# Refining a helical minibinder against an Anaerolineae UPF0235 protein

The target is UPF0235 protein G4N95_07930, from an Anaerolineae bacterium: MIRKKHPFTKGEKGAALAIRLIPRASKNEIVKVMDDGTVRIRITAPPVEGKANRALIKYLSKILDVSQSKIEIVAGKKSKNKLISIIGLNSRTVQKMILDKISRDSS

The starting design is a 71-residue minibinder: EEESEEEERLYELVQSILEVLSEIAEYSTELFKFLIKRLGEIVEDEDEDSEARLEIFLGEVESVVEELKNQ

Folding the sequences together gives this model.
Amino acid sequence: MIRKKHPFTKGEKGAALAIRLIPRASKNEIVKVMDDGTVRIRITAPPVEGKANRALIKYLSKILDVSQSKIEIVAGKKSKNKLISIIGLNSRTVQKMILDKISRDSS
Amino acid sequence: EEESEEEERLYELVQSILEVLSEIAEYSTELFKFLIKRLGEIVEDEDEDSEARLEIFLGEVESVVEELKNQ
Repeated sequence: MIRKKHPFTKGEKGAALAIRLIPRASKNEIVKVMDDGTVRIRITAPPVEGKANRALIKYLSKILDVSQSKIEIVAGKKSKNKLISIIGLNSRTVQKMILDKISRDSS
Repeated sequence: EEESEEEERLYELVQSILEVLSEIAEYSTELFKFLIKRLGEIVEDEDEDSEARLEIFLGEVESVVEELKNQ
């Protein structure tokens, strides 16, 4: 009869990012958040055969601490300008984590 | 680089839509998933109508969030 106090809220959170990808970089890094909110990201992988896309997903998985299966490129798979969906985090959390990463790397 | 003005306007509009979708996600993750995929389809088309389609889509998702708030 007594239930745990874990409410069954609709549980998965969701966020989206617009990314401007810079491939063939010397290191993986988040460069900045542009004035329009687009996140400029450098990836070492070349822009061939989906290598840059896979490296981007892996990088985002690492910095956001979410499974790669929760990250999807919903537009721009063949473009440097990409739309990314992320399940498991809300938008506020994703933005905070991105800004924190930029701050740590600037130091 | 000069083509970036048109690209910049397009991504400003996309960013406005993303803000609305983030709000929708707080009400329904499933609706968010559906709408983000629809946005991706519009952006992927890359036709000369993309800006107009995005403006229409923005109005549609704004209406959705207003309906969700009124429940």

The binder lays its first two helices across a patch of target strands that includes Gly14 to Ala16, Ala75, Leu83, Ser85 and Ile87. Loops carrying the target's Glu12, Asp36 and Gly76 border the site.

All structures and binding outcomes here are computed, and none is measured at the bench. Each variant is built on the incumbent, the best design so far, and compared with it.

## 1. p.Phe32Ala

The binder's Phe32, in helix 2, lies against the target's Gly14, Ala15, Ala16 and Ile87. Incorporating p.Phe32Ala is predicted to reduce affinity sharply. No reliable bound arrangement emerges, probably because a methyl group cannot fill the space the ring occupied over these mostly small residues.

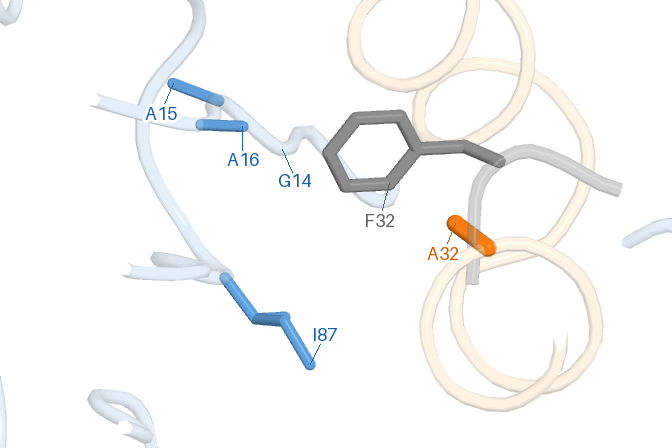
The p.Phe32Ala site with target Gly14, Ala15, Ala16 and Ile87, showing the old side chain in gray, the new in orange and the target in blue. In every panel, a dashed line is a polar contact in that particular model; the text counts only contacts that most of the models share.

## 2. p.Tyr11His

Tyr11, in the binder's helix 1, rests on the target's Asn81. As far as predicted binding goes, p.Tyr11His is beneficial, and it becomes the incumbent. The histidine meets the target's Asp36 and hydrogen-bonds to it. A compact ring able to donate a hydrogen bond seems well suited to this acidic loop.

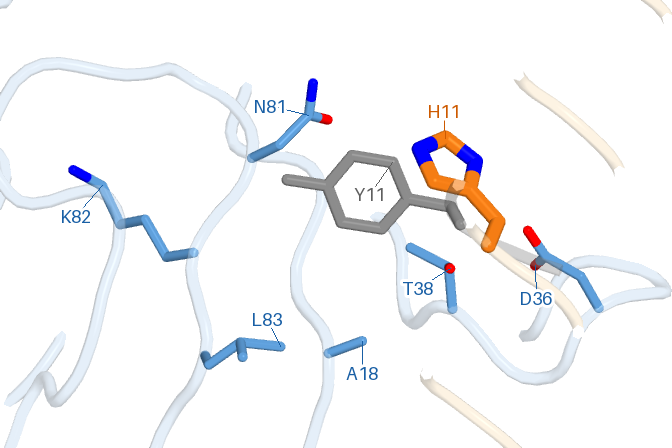
Replacement p.Tyr11His near target Asp36, Thr38 and Asn81.

## 3. p.Gln15Lys

The binder's Gln15 touches the target's Asp36 and hydrogen-bonds to its backbone. Relative to the incumbent, p.Gln15Lys makes the modelled interaction weaker. Lysine still touches Asp36, but loses the hydrogen bond and forms no salt bridge, so its charge may go uncompensated. Binder Val43 also leaves target Leu83.

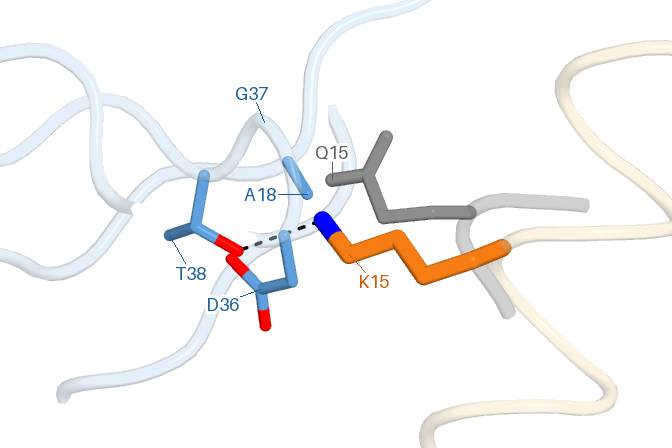
Replacement p.Gln15Lys beside target Ala18, Asp36, Gly37 and Thr38.

## 4. p.Thr29Tyr/p.Glu44Ser

In helix 2, Thr29 contacts the target's Ile87, while Glu44 hydrogen-bonds to the backbone of target Gly76. Carrying p.Thr29Tyr/p.Glu44Ser, the binder is expected to attach much less firmly. Its placement becomes uncertain. Tyrosine may be too bulky, or serine too short to reach Gly76, and the pair leaves these possibilities unresolved.

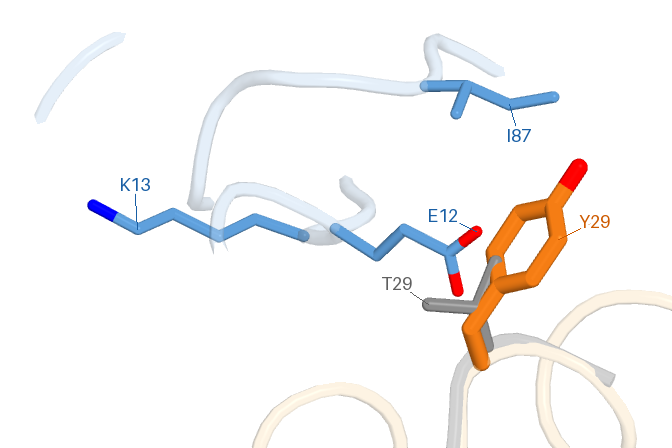
Replacement p.Thr29Tyr with target Glu12, Lys13 and Ile87.

## 5. p.Leu18Phe

The binder's Leu18 only grazes the target's Ala16, Leu17, Ala18 and Leu83. Variant p.Leu18Phe is predicted to be roughly equivalent to the incumbent and is not kept.

The ring settles against these residues, but the binder shifts. Its Ser22 and Ala25 gain hydrogen bonds, while its Thr29, Phe32 and Val43 lose some packing. The gains and losses appear to cancel.

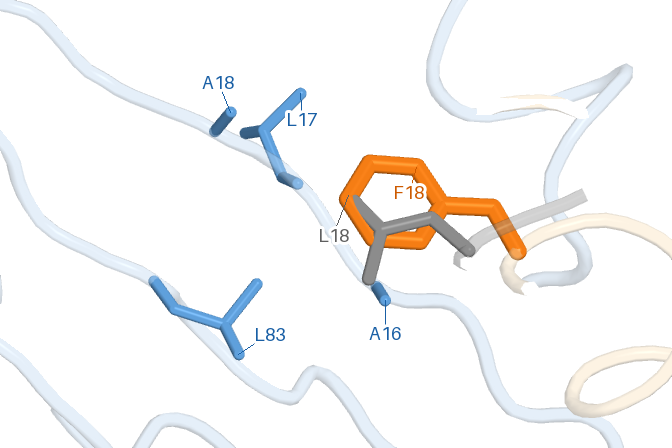
Replacement p.Leu18Phe facing target Ala16, Leu17, Ala18 and Leu83.

## 6. p.Ser22Gln/p.Gly40Tyr

The binder's Ser22 brushes the target's Ser91, and its Gly40 sits lightly against target Val74 and Ala75. In the prediction, p.Ser22Gln/p.Gly40Tyr looks like a far worse binder than the incumbent. There is no dependable complex to inspect. Both replacements add bulk, so either could crowd the interface.

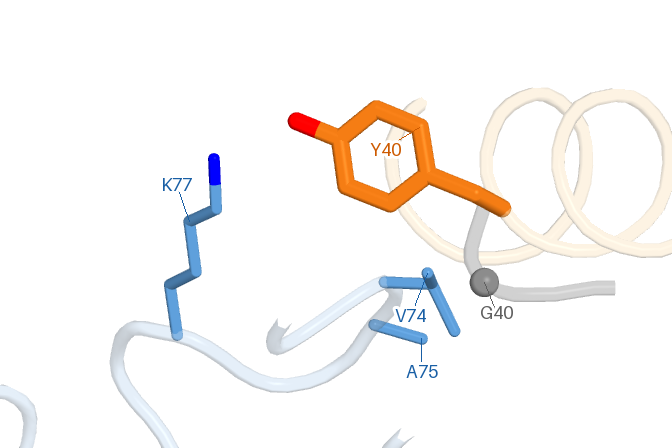
Replacement p.Gly40Tyr near target Val74, Ala75 and Lys77.

## 7. p.Gly40Asn

Here Gly40, the binder residue skimming target Val74 and Ala75, changes alone. Incorporating p.Gly40Asn is predicted to cut affinity steeply, again leaving the binder without a clear placement. Helix 2 probably passes too close to the target for even a medium side chain, which could also explain the variant containing Tyr40.

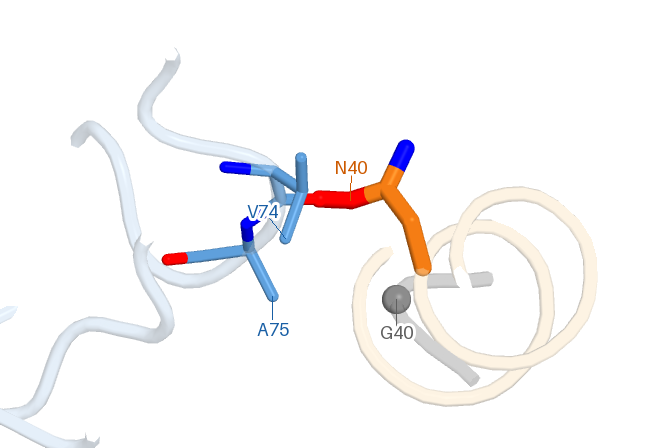
Replacement p.Gly40Asn opposite target Val74 and Ala75.

## 8. p.Thr29Asp

The incumbent's Thr29 leans on the target's Ile87. For computed binding, p.Thr29Asp is strongly detrimental. Aspartate ends up against the target's Glu12, where the negative charges likely repel. Further along the helix, binder Ile36 and Val43 lose contact with target Val74 and Leu83, respectively.

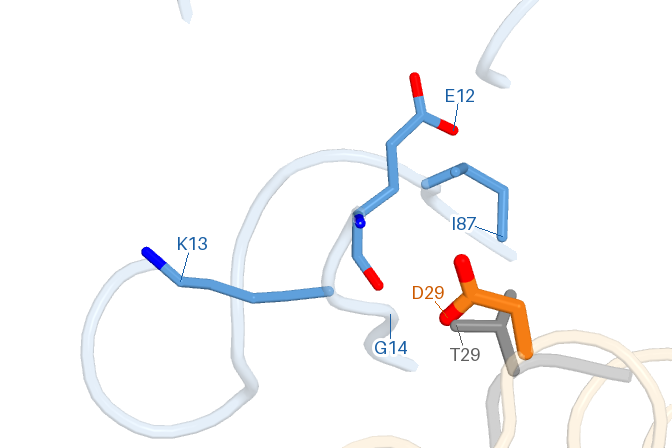
Replacement p.Thr29Asp among target Glu12, Lys13, Gly14 and Ile87.

## 9. p.Glu30Pro

The binder's Glu30, early in helix 2, has no lasting contact with the target. With p.Glu30Pro, the predicted interaction is neither stronger nor weaker, and the incumbent stays. Proline makes no steady contact either, and helices often tolerate it near their start. A new salt bridge from binder Glu1 to target Arg20 brings no evident benefit.

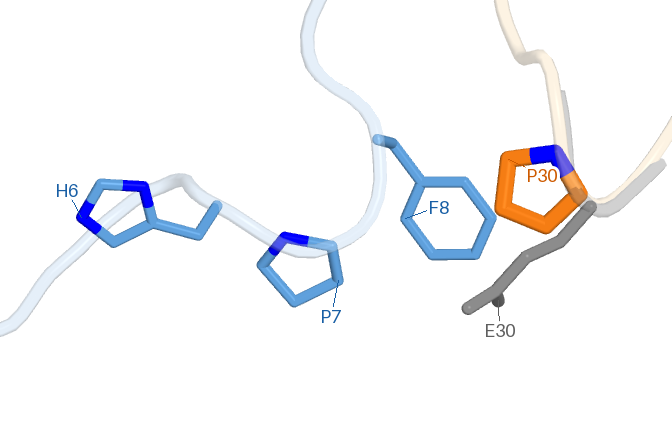
Replacement p.Glu30Pro with target His6, Pro7 and Phe8.

## 10. p.Ser22Asn

Ser22, late in the binder's helix 1, makes only glancing contact with target Ser91. Carrying p.Ser22Asn, the binder is expected to attach more firmly, so this becomes the incumbent.

Asparagine nestles against the target's Ala16 and Ser91, hydrogen-bonding to the Ala16 backbone and to Ser91. Its short amide seems to have the reach and polarity to link them. Binder Glu26 also gains a salt bridge to target Arg92.

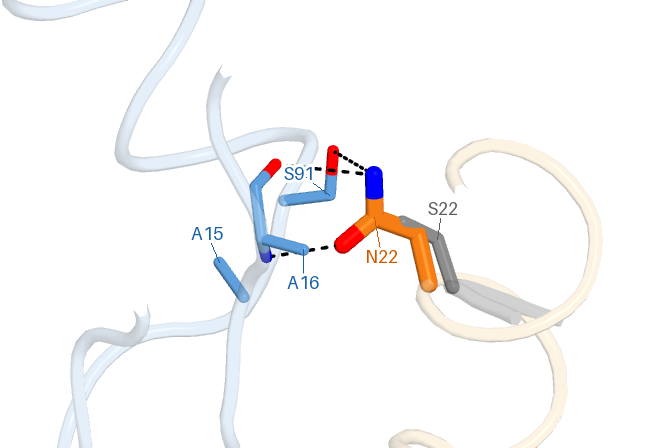
Replacement p.Ser22Asn beside target Ala15, Ala16 and Ser91.

## 11. p.Glu26Leu

This replacement affects the binder's Glu26, now paired with target Arg92. Variant p.Glu26Leu is modelled as about equal to the incumbent and is set aside. Leucine gives up the salt bridge and merely brushes target Asn90, suggesting that the charge pair contributes little.

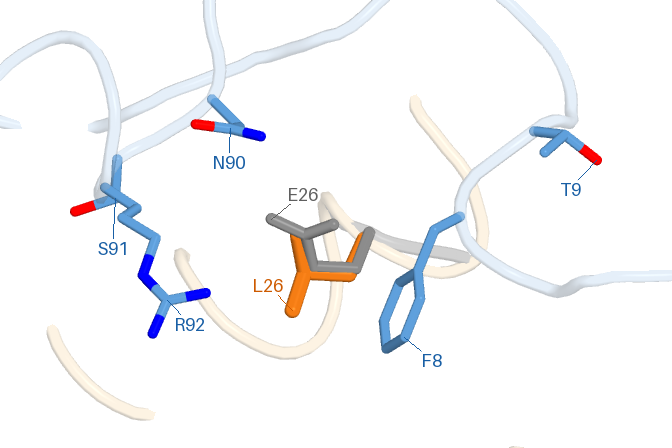
Replacement p.Glu26Leu near target Asn90, Ser91 and Arg92.

## 12. p.Gln15Met/p.Thr29Val

The incumbent's Gln15 touches target Asp36 and hydrogen-bonds to Thr38, while its Thr29 hydrogen-bonds to the backbone of target Glu12 and Lys13. The p.Gln15Met/p.Thr29Val variant looks like a better binder in the prediction, and both replacements carry forward.

Met15 lies on the target's Ala18 and Gly37, and Val29 rests against its Glu12 and Lys13. Nonpolar packing may serve better here than hydrogen bonds that compete with water, though neither replacement can be credited alone.

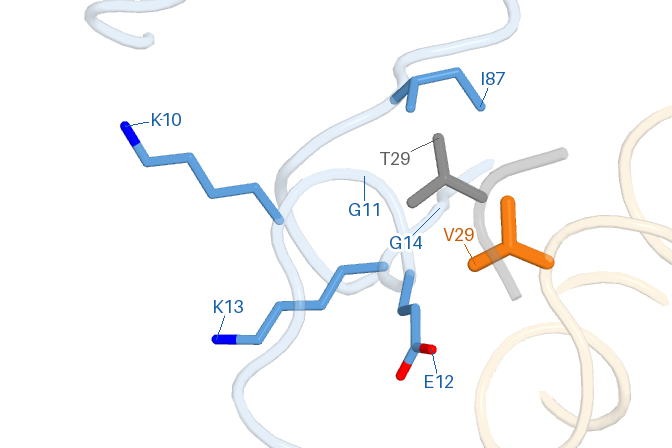
Replacement p.Thr29Val with target Glu12, Lys13, Gly14 and Ile87.

## 13. p.Glu44Asp/p.Ser63Ala

The binder's Glu44 touches target Ala75 and hydrogen-bonds to the Gly76 backbone. Its Ser63, in helix 3, has no stable target contact. Incorporating p.Glu44Asp/p.Ser63Ala is predicted to leave affinity essentially unchanged, and the pair is not adopted.

Asp44 preserves the glutamate's interactions and Ala63 stays out of the interface, which probably explains the tie. Binder Lys37 gains a salt bridge to target Glu72 without apparent effect.

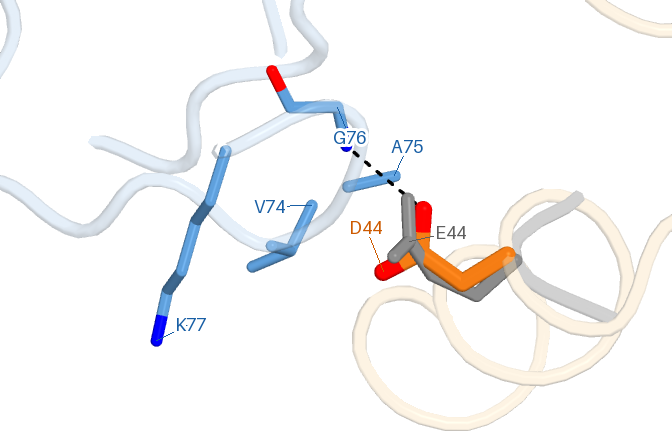
Replacement p.Glu44Asp beside target Val74, Ala75, Gly76 and Lys77.

## 14. p.Glu26Leu

In the current incumbent, Glu26 only grazes the target's Asn90. For predicted binding, p.Glu26Leu is again neutral and is not kept. Leucine makes the same faint contact, consistent with a peripheral position.

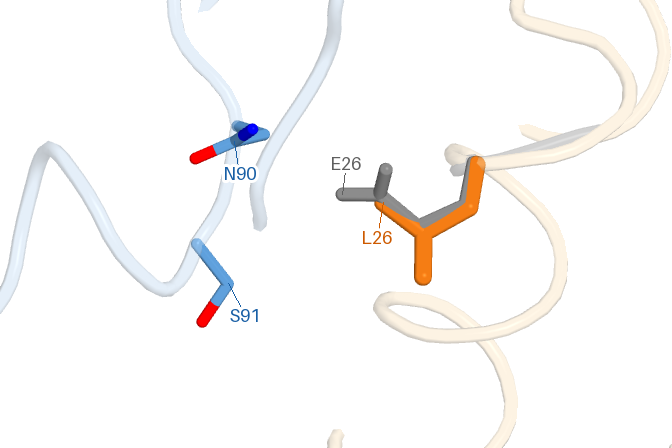
Replacement p.Glu26Leu next to target Asn90 and Ser91.

## 15. p.Asn22Ile/p.Glu44Thr

The binder's Asn22 links target Ala16 and Ser91, and its Glu44 holds onto target Ala75 and the Gly76 backbone. Relative to the incumbent, p.Asn22Ile/p.Glu44Thr makes the computed interaction much weaker.

Ile22 touches Ser91 but cannot reproduce the amide's hydrogen bonds, and Thr44 only skims target Val74 to Gly76. Binder Leu18 also leaves target Ala18. Losing polar anchors on both helices is a plausible cause, though each replacement's share is unknown.

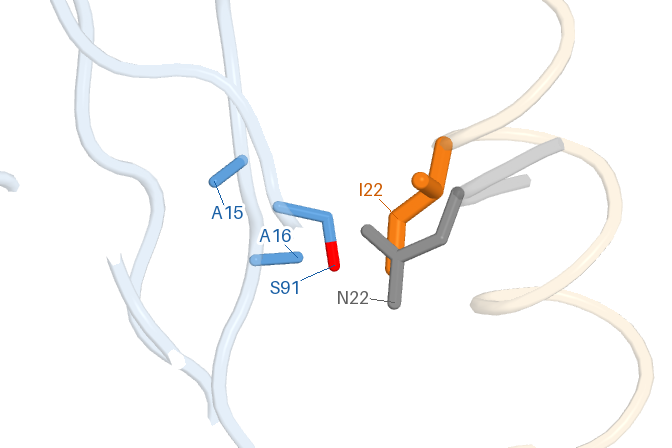
Replacement p.Asn22Ile with target Ala15, Ala16 and Ser91.

## 16. p.Ala25Pro

Ala25, near the end of the binder's helix 1, sits against target Gly14. Carrying p.Ala25Pro, the binder is expected to attach far less firmly.

The binder shifts and Pro25 makes no steady contact. Binder His11 and Asn22 lose hydrogen bonds to target Thr38 and Ser91, respectively, and binder Val43 leaves target Ala75. Proline likely distorts the helix end, disturbing distant contacts.

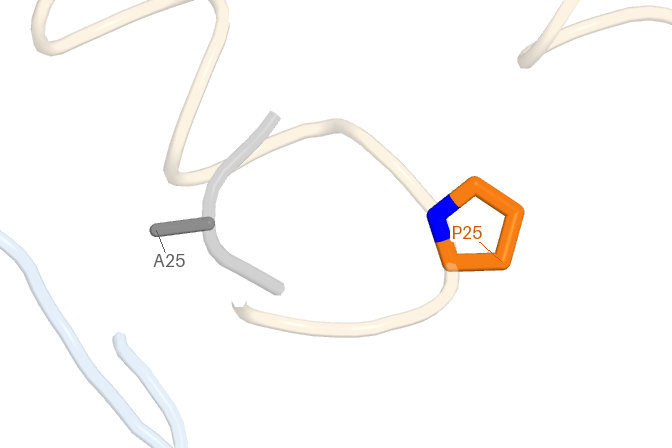
Replacement p.Ala25Pro, with the old binder laid onto the new pose and no target residue close enough to draw.

## What the target wants

The best design is variant 12, carrying p.Tyr11His/p.Gln15Met/p.Ser22Asn/p.Thr29Val. It has a confidently modelled interface and is predicted to bind far better than the start.

Its sequence is: EEESEEEERLHELVMSILEVLNEIAEYSVELFKFLIKRLGEIVEDEDEDSEARLEIFLGEVESVVEELKNQ

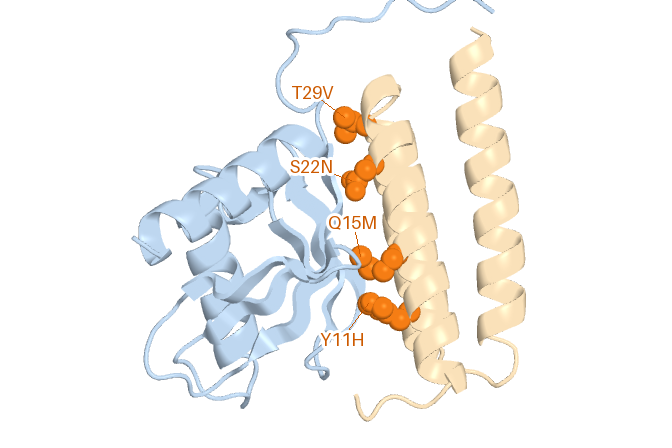
The final complex, with the target pale blue, the binder pale orange and side chains that differ from the start as orange spheres.

The predictions favor a large nonpolar side chain at binder position 32, where phenylalanine covers the target's Gly14 to Ala16, Ser85 and Ile87. Binder Val14, Leu18, Ile36, Leu39 and Val43 extend the packing across the strands. Met15 and Val29 are favored as a pair.

Hydrogen bonds complete the interface: binder His11 to target Asp36 and Thr38, binder Asn22 to target Ala16 and Ser91, and glutamate or aspartate at binder position 44 to the target's Gly76 backbone. Binder positions 26, 30 and 63 look more permissive.

The predictions argue against shrinking the binder's Phe32, enlarging its Gly40, or putting proline in place of its Ala25. They also disfavor lysine at binder position 15 and a negative charge at position 29, next to the target's Glu12.